# Matching a helical minibinder to the surface of CdiI

The binding site on CdiI from Pseudomonas posed a problem of mixed chemistry. Aromatic and aliphatic side chains lay among serines, exposed backbone and charges of both signs, so a binder had to cover nonpolar surface without leaving polar groups stripped of water and unpaired. A 93-residue minibinder faced this site with its second and third helices. All structures and outcomes were computed, and none was confirmed by experiment.

Target sequence: MKIRRSIEKRMKDLEGSGRGCFYEREEEGQILFSTHLEEGRLDIYINGFAFGVEGRMRKLLFSEVVRIVSHLSIEMFSSAGDQGDLDFYVPLDVECESLNVTLSVPFLAYSNIMNILLGLREDWIKRDYSDG

Starting binder sequence: SEEFEEVISEVARLFEKVKKSVFEVIEDSDEEEVSEEENSKLLLLIDDYLSDLANSVLKKYEKSGNPELLKLVKRLIFKAFIKAFKALEELLQ

Predicted structure:
Amino acid sequence: MKIRRSIEKRMKDLEGSGRGCFYEREEEGQILFSTHLEEGRLDIYINGFAFGVEGRMRKLLFSEVVRIVSHLSIEMFSSAGDQGDLDFYVPLDVECESLNVTLSVPFLAYSNIMNILLGLREDWIKRDYSDG
Amino acid sequence: SEEFEEVISEVARLFEKVKKSVFEVIEDSDEEEVSEEENSKLLLLIDDYLSDLANSVLKKYEKSGNPELLKLVKRLIFKAFIKAFKALEELLQ
């Protein structure tokens, strides 16, 4: 059991609310958690993530990530506003040395996905440092 | 309507818990001016707390099979998010 319990809980909570699938796979080549994006899907691994549509997935390692940036703001409700529904998407930026990526994450999954990526990255980087 | 009144009460209680949590974080900071980075962290904390409770409430009413009640719940949760984010924005000025 290599995954921190708080991260595992977030994946299980998202699965329980119908916002993803938790696979309990801790090997580097195995999908640990999968969820949908506005366009395509997000597959999360213990060492990184892949995103996009089937046949055109792109994978990034947490070792390549400089920082992950939240775009939560009051203004995001203006774009959803007239219908008053919760089915809108919020950009989540992942900054890498050579490129930047934007994940369009469902609002009600946003904080959990953000914290899962942050936590897995933190834990992966600490493991590499300790081994090194 | 009894179900509707229960929903209104549950969402109102949820908002009050979030409002108290936001006030506690701000009072502990002792800073006169909150940086943009600190603002982003507080918004993530509010969203995290509200989304967890919202998903729990939505799951309960999705199983009820009452689409009008579910629509009301979604609208009330949406308003609670707006109120929480507005309250934080006003406190940070």
């Amino acid at each position: 059991m290599k995954i921190r319990r708080s991260i595992e809980k977030r994946m299980k909570d998202l699965e329980g609310s119908g916002r993803g699938c938790f696979y309990e796979r801790e090997e580097e080549g195995q999908i640990l958690f999968s969820t949908h994006l506005e366009e395509g899907r997000l597959d999360i691994y213990i060492n990184g993530f892949a995103f996009g549509v089937e046949g055109r997935m792109r994978k990034l390692l947490f070792s390549e990530v400089v920082r992950i940036v939240s775009h939560l703001s009051i203004e995001m409700f203006s774009s959803a506003g007239d219908q008053g529904d919760l089915d809108f998407y919020v950009p989540l930026d992942v900054e890498c040395e050579s490129l930047n990526v934007t994940l369009s994450v469902p609002f009600l999954a946003y904080s959990n996905i953000m914290n899962i990526l942050l936590g897995l990255r933190e834990d992966w980087i600490k493991r590499d440092y300790s081994d090194g | 309507s009894e179900e509707f009144e229960e929903v209104i009460s549950e969402v109102a209680r949820l908002f009050e818990k979030v409002k108290k949590s936001v006030f506690e974080v701000i009072e502990d900071s002792d800073e006169e001016e909150v940086s943009e980075e600190e603002n982003s962290k507080l918004l993530l904390l509010i969203d995290d707390y509200l989304s967890d409770l919202a998903n729990s409430v939505l799951k309960k009413y999705e199983k009820s099979g009452n689409p009008e009640l579910l629509k009301l719940v979604k609208r009330l949760i949406f308003k609670a998010f707006i109120k929480a984010f507005k309250a934080l924005e006003e406190l940070l000025q």

Each design was made from, and compared with, the best one so far, called the reference. Residues belong to the binder unless marked as the target's.

## 1. Positions 78 and 85

With isoleucine in place of Phe78 and leucine in place of Phe85, predicted binding came out far weaker than for the starting design. On helix 3, Ile78 still lay against target Phe77, Ala80, Gly84 and Leu86, and added Gly81. Leu85 kept target Ile74 and Phe77 but lost Ser73 and Met76, while Leu43 and Leu44 parted from target Leu72. Thinner packing probably explained the loss, and neither swap was kept.

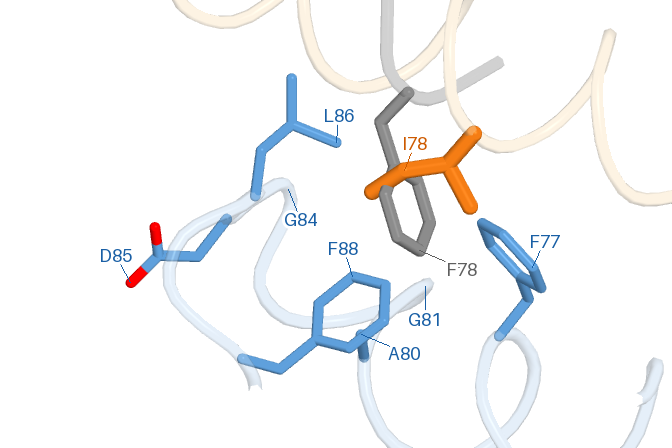
Isoleucine (orange) in place of Phe78 (gray), with target residues including Phe77, Ala80 and Leu86 in blue. These views use one predicted model apiece and draw its polar contacts as dashes; the description keeps to bonds found in a majority of the models.

## 2. Positions 23, 35 and 55

Here leucine in place of Phe23, threonine in place of Ser35 and glutamate in place of Asn55 kept predicted binding about steady. Positions 23 (helix 1) and 35 (a loop) had no lasting contact with the target. On helix 2, Glu55 turned a hydrogen bond to target Arg19 into a salt bridge but gave up another to the backbone of target Leu108, perhaps an even trade. The reference stood.

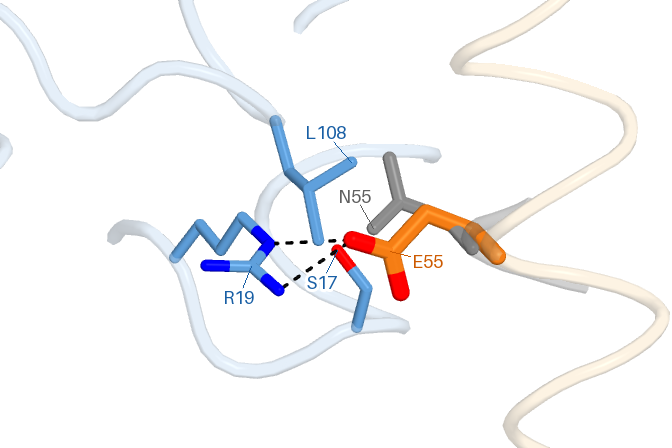
Glutamate in place of Asn55, with target Ser17, Arg19 and Leu108.

## 3. Position 86

Glutamate in place of Lys86 left predicted affinity neither clearly raised nor lowered. Both side chains rested on target Ile74, suggesting that this helix 3 contact depended little on charge. Glu89 also reached that isoleucine, while Asn55 left target Ser17. The swap was not retained.

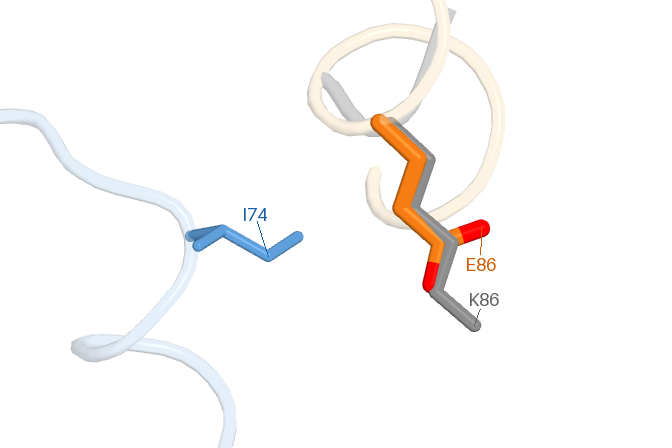
Glutamate in place of Lys86, with target Ile74.

## 4. Positions 48, 75 and 89

The design with histidine in place of Asp48, glutamine in place of Arg75 and arginine in place of Glu89 was, all told, predicted to bind far more weakly. It could not be placed reliably on the target and was dropped. Asp48 on helix 2 had formed a salt bridge with target Arg10 and a hydrogen bond to target Ser111. Arg75 had only grazed the target, and Glu89 had sat near the like charge of target Glu75, making Asp48 the likeliest, though unproven, loss.

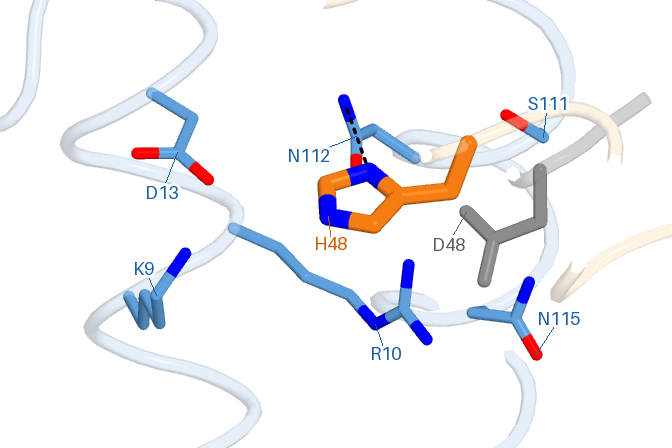
Histidine in place of Asp48, with target residues including Arg10 and Ser111.

## 5. Positions 44, 55 and 59

For asparagine in place of Leu44, alanine in place of Asn55 and leucine in place of Lys59, the predicted outcome was a large loss of affinity. No dependable complex emerged, and the reference stayed. Leu44 had covered target Leu72, Ser111 and Met114, a largely nonpolar patch probably ill suited to an amide. Alanine also lacked the hydrogen-bonding side chain of Asn55, whereas Lys59 had merely brushed target Gly16.

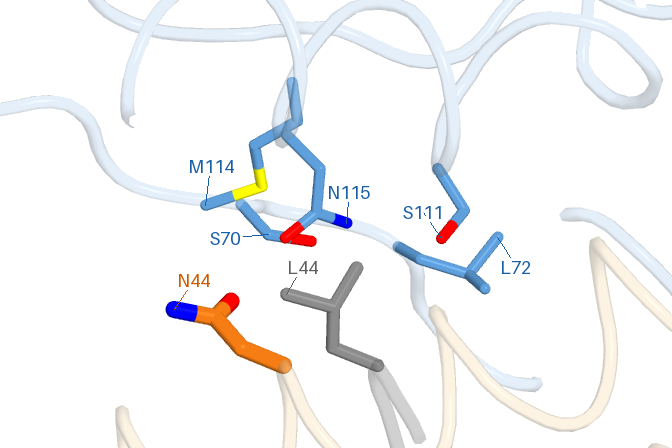
Asparagine in place of Leu44, with target residues including Leu72, Ser111 and Met114.

## 6. Position 81

The design with tyrosine in place of Phe81 was judged about equivalent to the reference in predicted binding. The helix 3 ring stayed against target Phe77 and Phe107 but lost Leu108, and Ser51 gained a hydrogen bond to target Ser111. The added hydroxyl seemed tolerated, but was not carried forward.

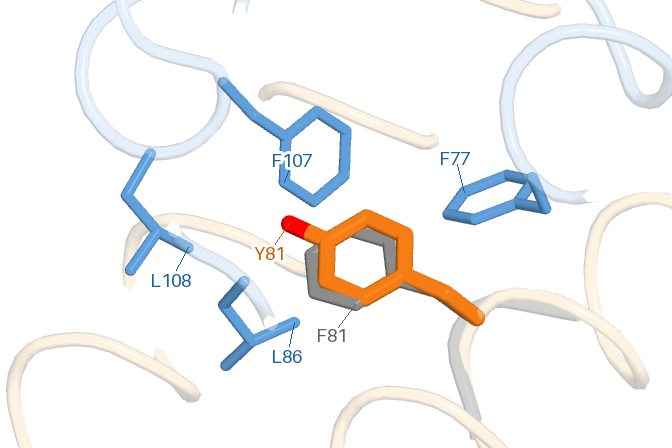
Tyrosine in place of Phe81, with target Phe77, Leu86, Phe107 and Leu108.

## 7. Position 85

With methionine in place of Phe85, modelled binding came out weaker than for the reference. The ring had spanned target Ser73, Ile74, Met76 and Phe77, of which methionine held only the last. Despite new contacts from Asp47 and Phe78, a flexible chain apparently could not replace a broad aromatic face, and Phe85 stayed.

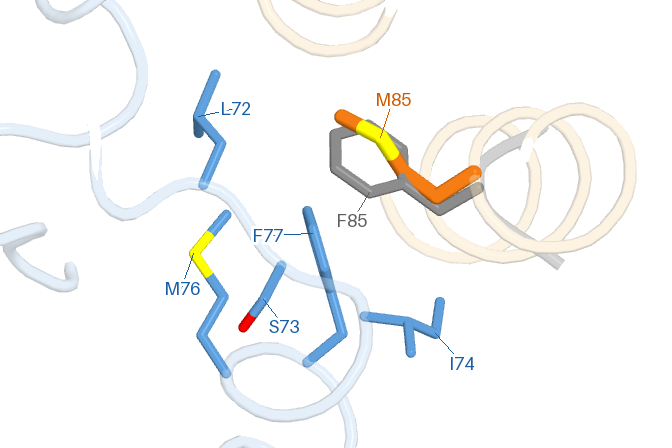
Methionine in place of Phe85, with target Leu72, Ser73, Ile74, Met76 and Phe77.

## 8. Positions 74 and 81

Here leucine in place of Lys74 and tyrosine in place of Phe81 lowered predicted binding sharply. The binder's placement became uncertain, and both swaps were discarded. Because Tyr81 alone had been tolerated, suspicion fell on Leu74 or the combination. Lys74 on helix 3 had only skimmed target Gly84, Leu86 and Asp87, too little to explain the effect.

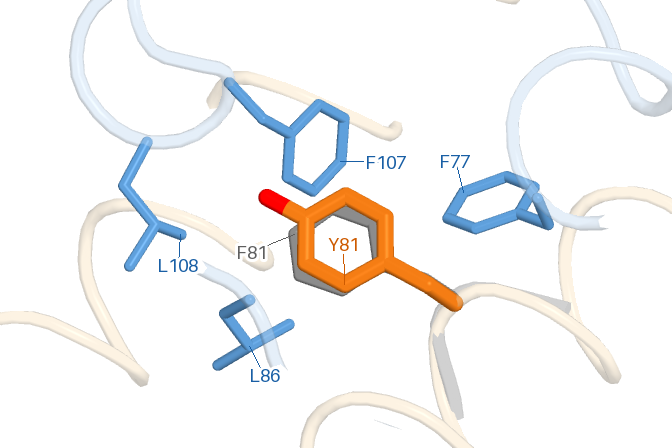
Tyrosine in place of Phe81, laid onto the earlier design's pose, with target Phe77, Leu86, Phe107 and Leu108.

## 9. Position 47

Histidine in place of Asp47 raised predicted affinity relative to the reference. The helix 2 aspartate had lain against target Leu72 and Phe107, a poor setting for a carboxylate. Histidine kept those contacts, added target Tyr110 and Ser111, and hydrogen-bonded to that serine and the backbone of target Phe107. Ser51 also gained a bond to target Ser111. A ring able both to pack and to hydrogen-bond seemed to suit this mixed patch, and the design became the reference.

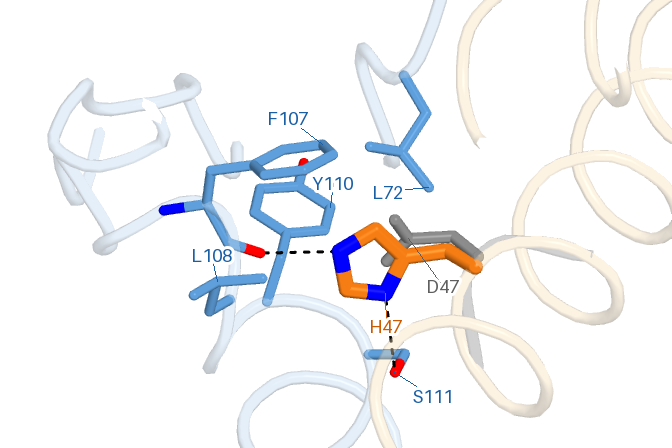
Histidine in place of Asp47, with target Leu72, Phe107, Leu108, Tyr110 and Ser111.

## 10. Positions 54, 82 and 85

All told, the design with lysine in place of Ala54, leucine in place of Ile82 and leucine in place of Phe85 was expected to bind far more weakly. It gave no trustworthy arrangement and was set aside. Ala54 had lain at the edge of target Leu108 and Ile82 on target Phe77. Losing the much broader packing of Phe85 was a plausible cause, though not an isolated one.

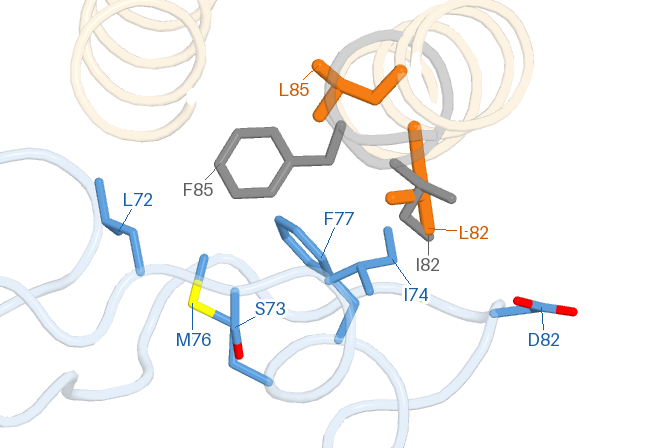
Leucines in place of Phe85 and Ile82, laid onto the earlier design's pose, with target residues including Ile74, Met76 and Phe77.

## 11. Positions 82 and 86

For arginine in place of Ile82 and glutamine in place of Lys86, the prediction was a gain of affinity. Arg82 lay on target Phe77 as isoleucine had, Gln86 kept only a faint touch on target Ile74, and Phe78 newly reached target Phe88. These modest shifts did not clearly explain the gain or single out either swap. Both were carried forward.

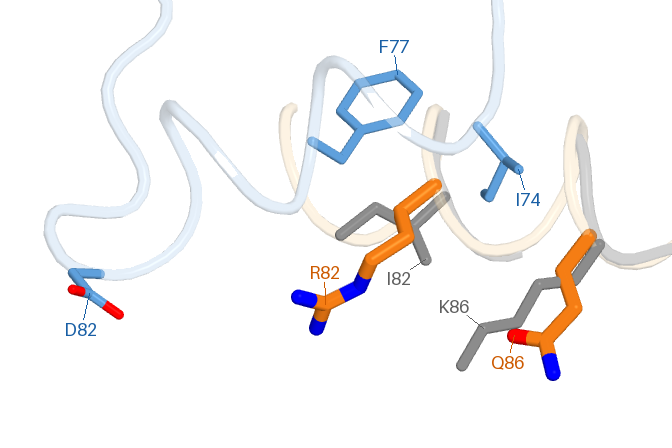
Arginine in place of Ile82 and glutamine in place of Lys86, with target Ile74, Phe77 and Asp82.

## 12. Positions 24 and 74

The design with glycine in place of Glu24 and arginine in place of Lys74 was judged worse in computed binding. Arg74 kept lysine's contact with target Leu86 and added a salt bridge to target Asp87, so the contacts gave no reason for the decline. Position 24 made no steady target contact, although glycine could have loosened helix 1. Neither swap was kept.

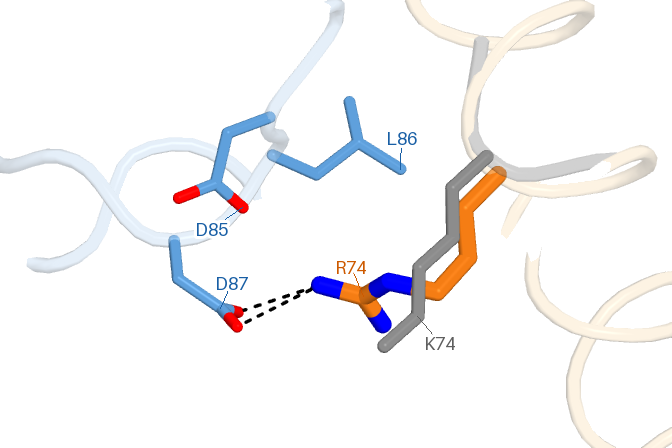
Arginine in place of Lys74, with target Asp85, Leu86 and Asp87.

## 13. Position 74

With arginine in place of Lys74 as the sole swap, predicted binding came out weaker. Arginine still met target Leu86 and formed salt bridges with target Asp85 and Asp87. Exposed ion pairs may not have repaid the cost of shedding water, but the contacts left the cause open. Lysine was retained.

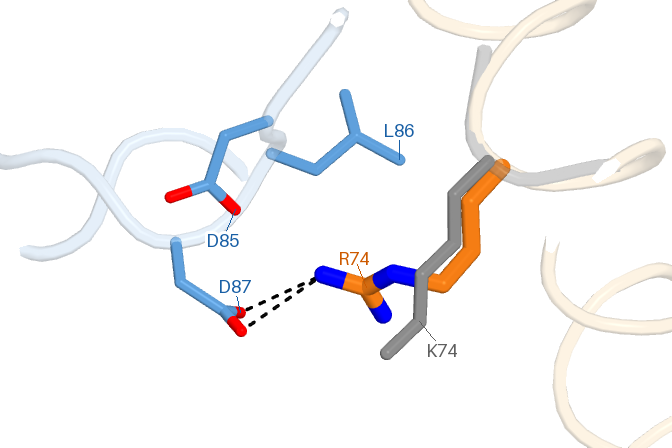
Arginine in place of Lys74, beside target Asp85, Leu86 and Asp87.

## 14. Position 51

Here threonine in place of Ser51 lowered predicted binding. Serine had lightly touched target Leu108 and Ser111, whereas threonine settled against the leucine. Its branched side chain may have fitted helix 2 or the interface less comfortably, and serine stayed.

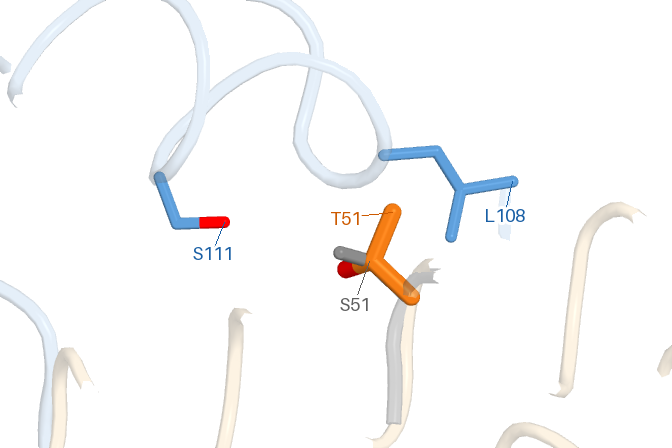
Threonine in place of Ser51, with target Leu108 and Ser111.

## 15. Positions 35 and 74

Threonine in place of Ser35 and arginine in place of Lys74 left modelled affinity below the reference's. The loop residue still made no steady contact, Arg74 lay on target Leu86 and paired with target Asp87, and Phe78 reached target Asp85. Arginine's result alone made it the probable cause, and the design was dropped.

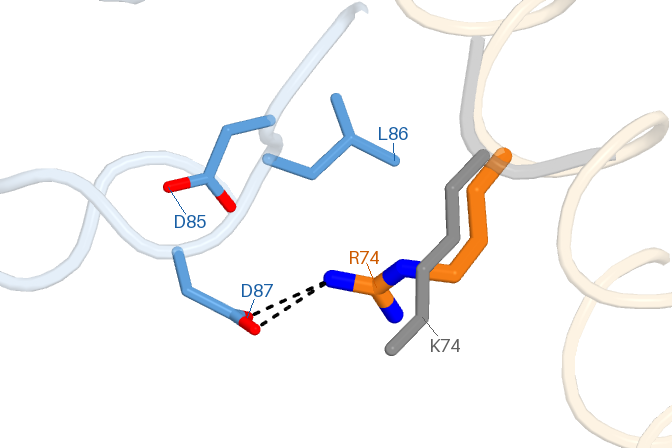
Arginine in place of Lys74, near target Asp85, Leu86 and Asp87.

## 16. Positions 30, 55 and 91

The design with alanine in place of Asp30, glutamate in place of Asn55 and methionine in place of Leu91 was predicted overall to bind more strongly. Of these positions only 55 steadily met the target, where glutamate stayed on target Ser17 and replaced a hydrogen bond to target Arg19 with packing and a salt bridge. Unlike in design 2, there was no bond to target Leu108 left to surrender, which may explain the difference. Indirect help from Ala30 or Met91 remained possible, and all three entered the reference.

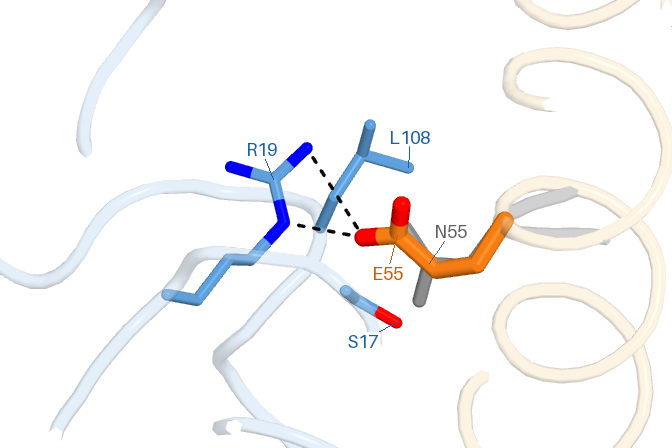
Glutamate in place of Asn55, beside target Ser17, Arg19 and Leu108.

## 17. Positions 51, 74 and 85

For threonine in place of Ser51, phenylalanine in place of Lys74 and tyrosine in place of Phe85, the computed outcome was a large loss of affinity. Positions 51 and 74 kept their contacts, but Tyr85 retained only target Ile74. His47 and Glu55 also lost contacts, although Arg82 gained a salt bridge with target Asp82. The tyrosine hydroxyl may have disturbed the ring's seating, but Thr51 had already been unfavorable alone. None was kept.

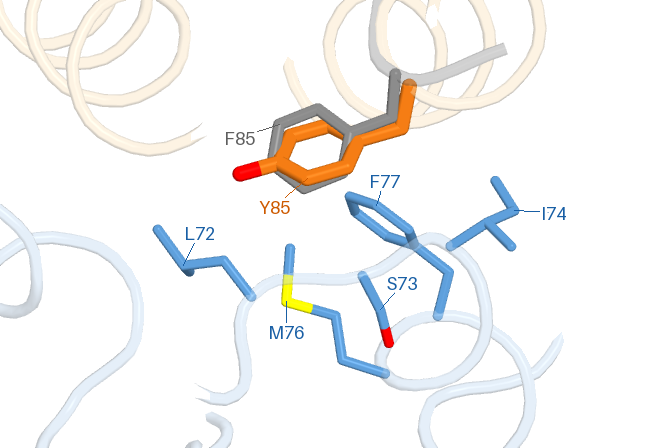
Tyrosine in place of Phe85, with target Leu72, Ser73, Ile74, Met76 and Phe77.

## 18. Positions 15 and 43

The design with methionine in place of Phe15 and alanine in place of Leu43 was judged far worse in predicted binding. On helix 2, alanine scarcely reached target Leu72, which leucine had covered, and Leu44 lost target Tyr110. Reduced nonpolar burial was a likely cause, though position 15, with no steady target contact, might have affected the fold. The reference stood.

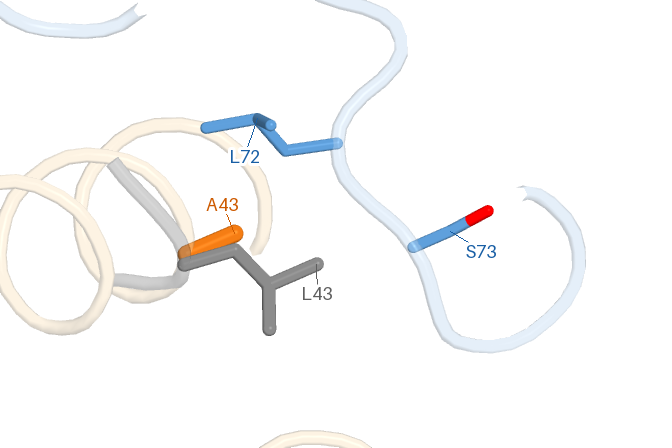
Alanine in place of Leu43, with target Leu72 and Ser73.

## 19. Position 85

With leucine in place of Phe85 alone, predicted binding came out far weaker. Leucine held target Phe77 but lost Leu72, Ser73, Ile74 and Met76. His47 also lost its bond to the backbone of target Ser111, and Glu55 its packing against target Arg19. Hydrophobicity without the ring's size and shape appeared insufficient, and the swap was rejected.

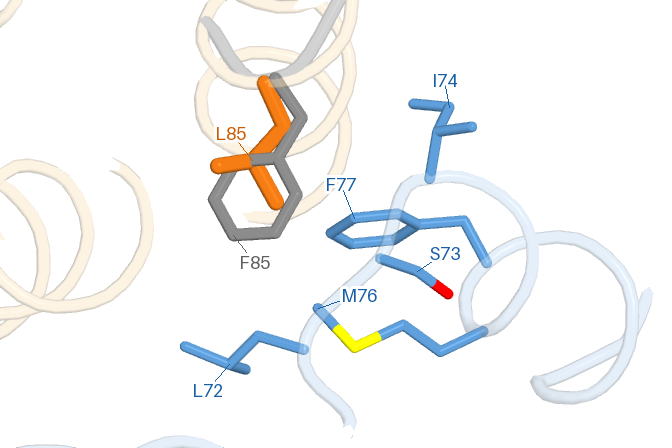
Leucine in place of Phe85, with target Leu72, Ser73, Ile74, Met76 and Phe77.

## What the predictions favored

Design 16 was the best overall, with a confidently modelled interface and predicted binding far stronger than at the start. It carried Ala30, His47, Glu55, Arg82, Gln86 and Met91.

Final binder sequence: SEEFEEVISEVARLFEKVKKSVFEVIEDSAEEEVSEEENSKLLLLIHDYLSDLAESVLKKYEKSGNPELLKLVKRLIFKAFRKAFQALEEMLQ

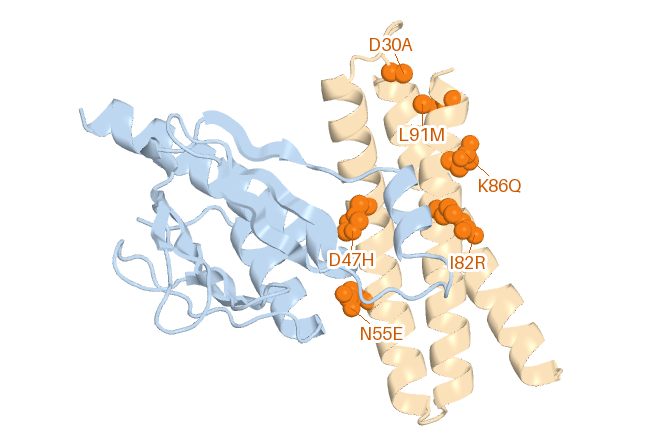
The whole final complex, with the target pale blue, the binder pale orange and side chains that differ from the start as orange spheres.

On helix 3, the predictions favored aromatic rings at 78, 81 and 85 gathered around target Phe77. Position 81 tolerated tyrosine, whereas every design lacking Phe85 fared worse. On helix 2 they favored histidine at 47, the only gain traced to a single swap, for packing and hydrogen bonding around target Phe107 and Ser111. Less directly, combined swaps supported leucines at 43 and 44 over target Leu72, acidic side chains at 48 and 55 facing target Arg10 and Arg19, and Arg82 together with Gln86.

The predictions argued against leucine or methionine at 85, threonine at 51 and arginine at 74, where extra salt bridges accompanied weaker modelled binding. They favored a binder that kept its broad nonpolar cover and offered polar partners to the groups within it.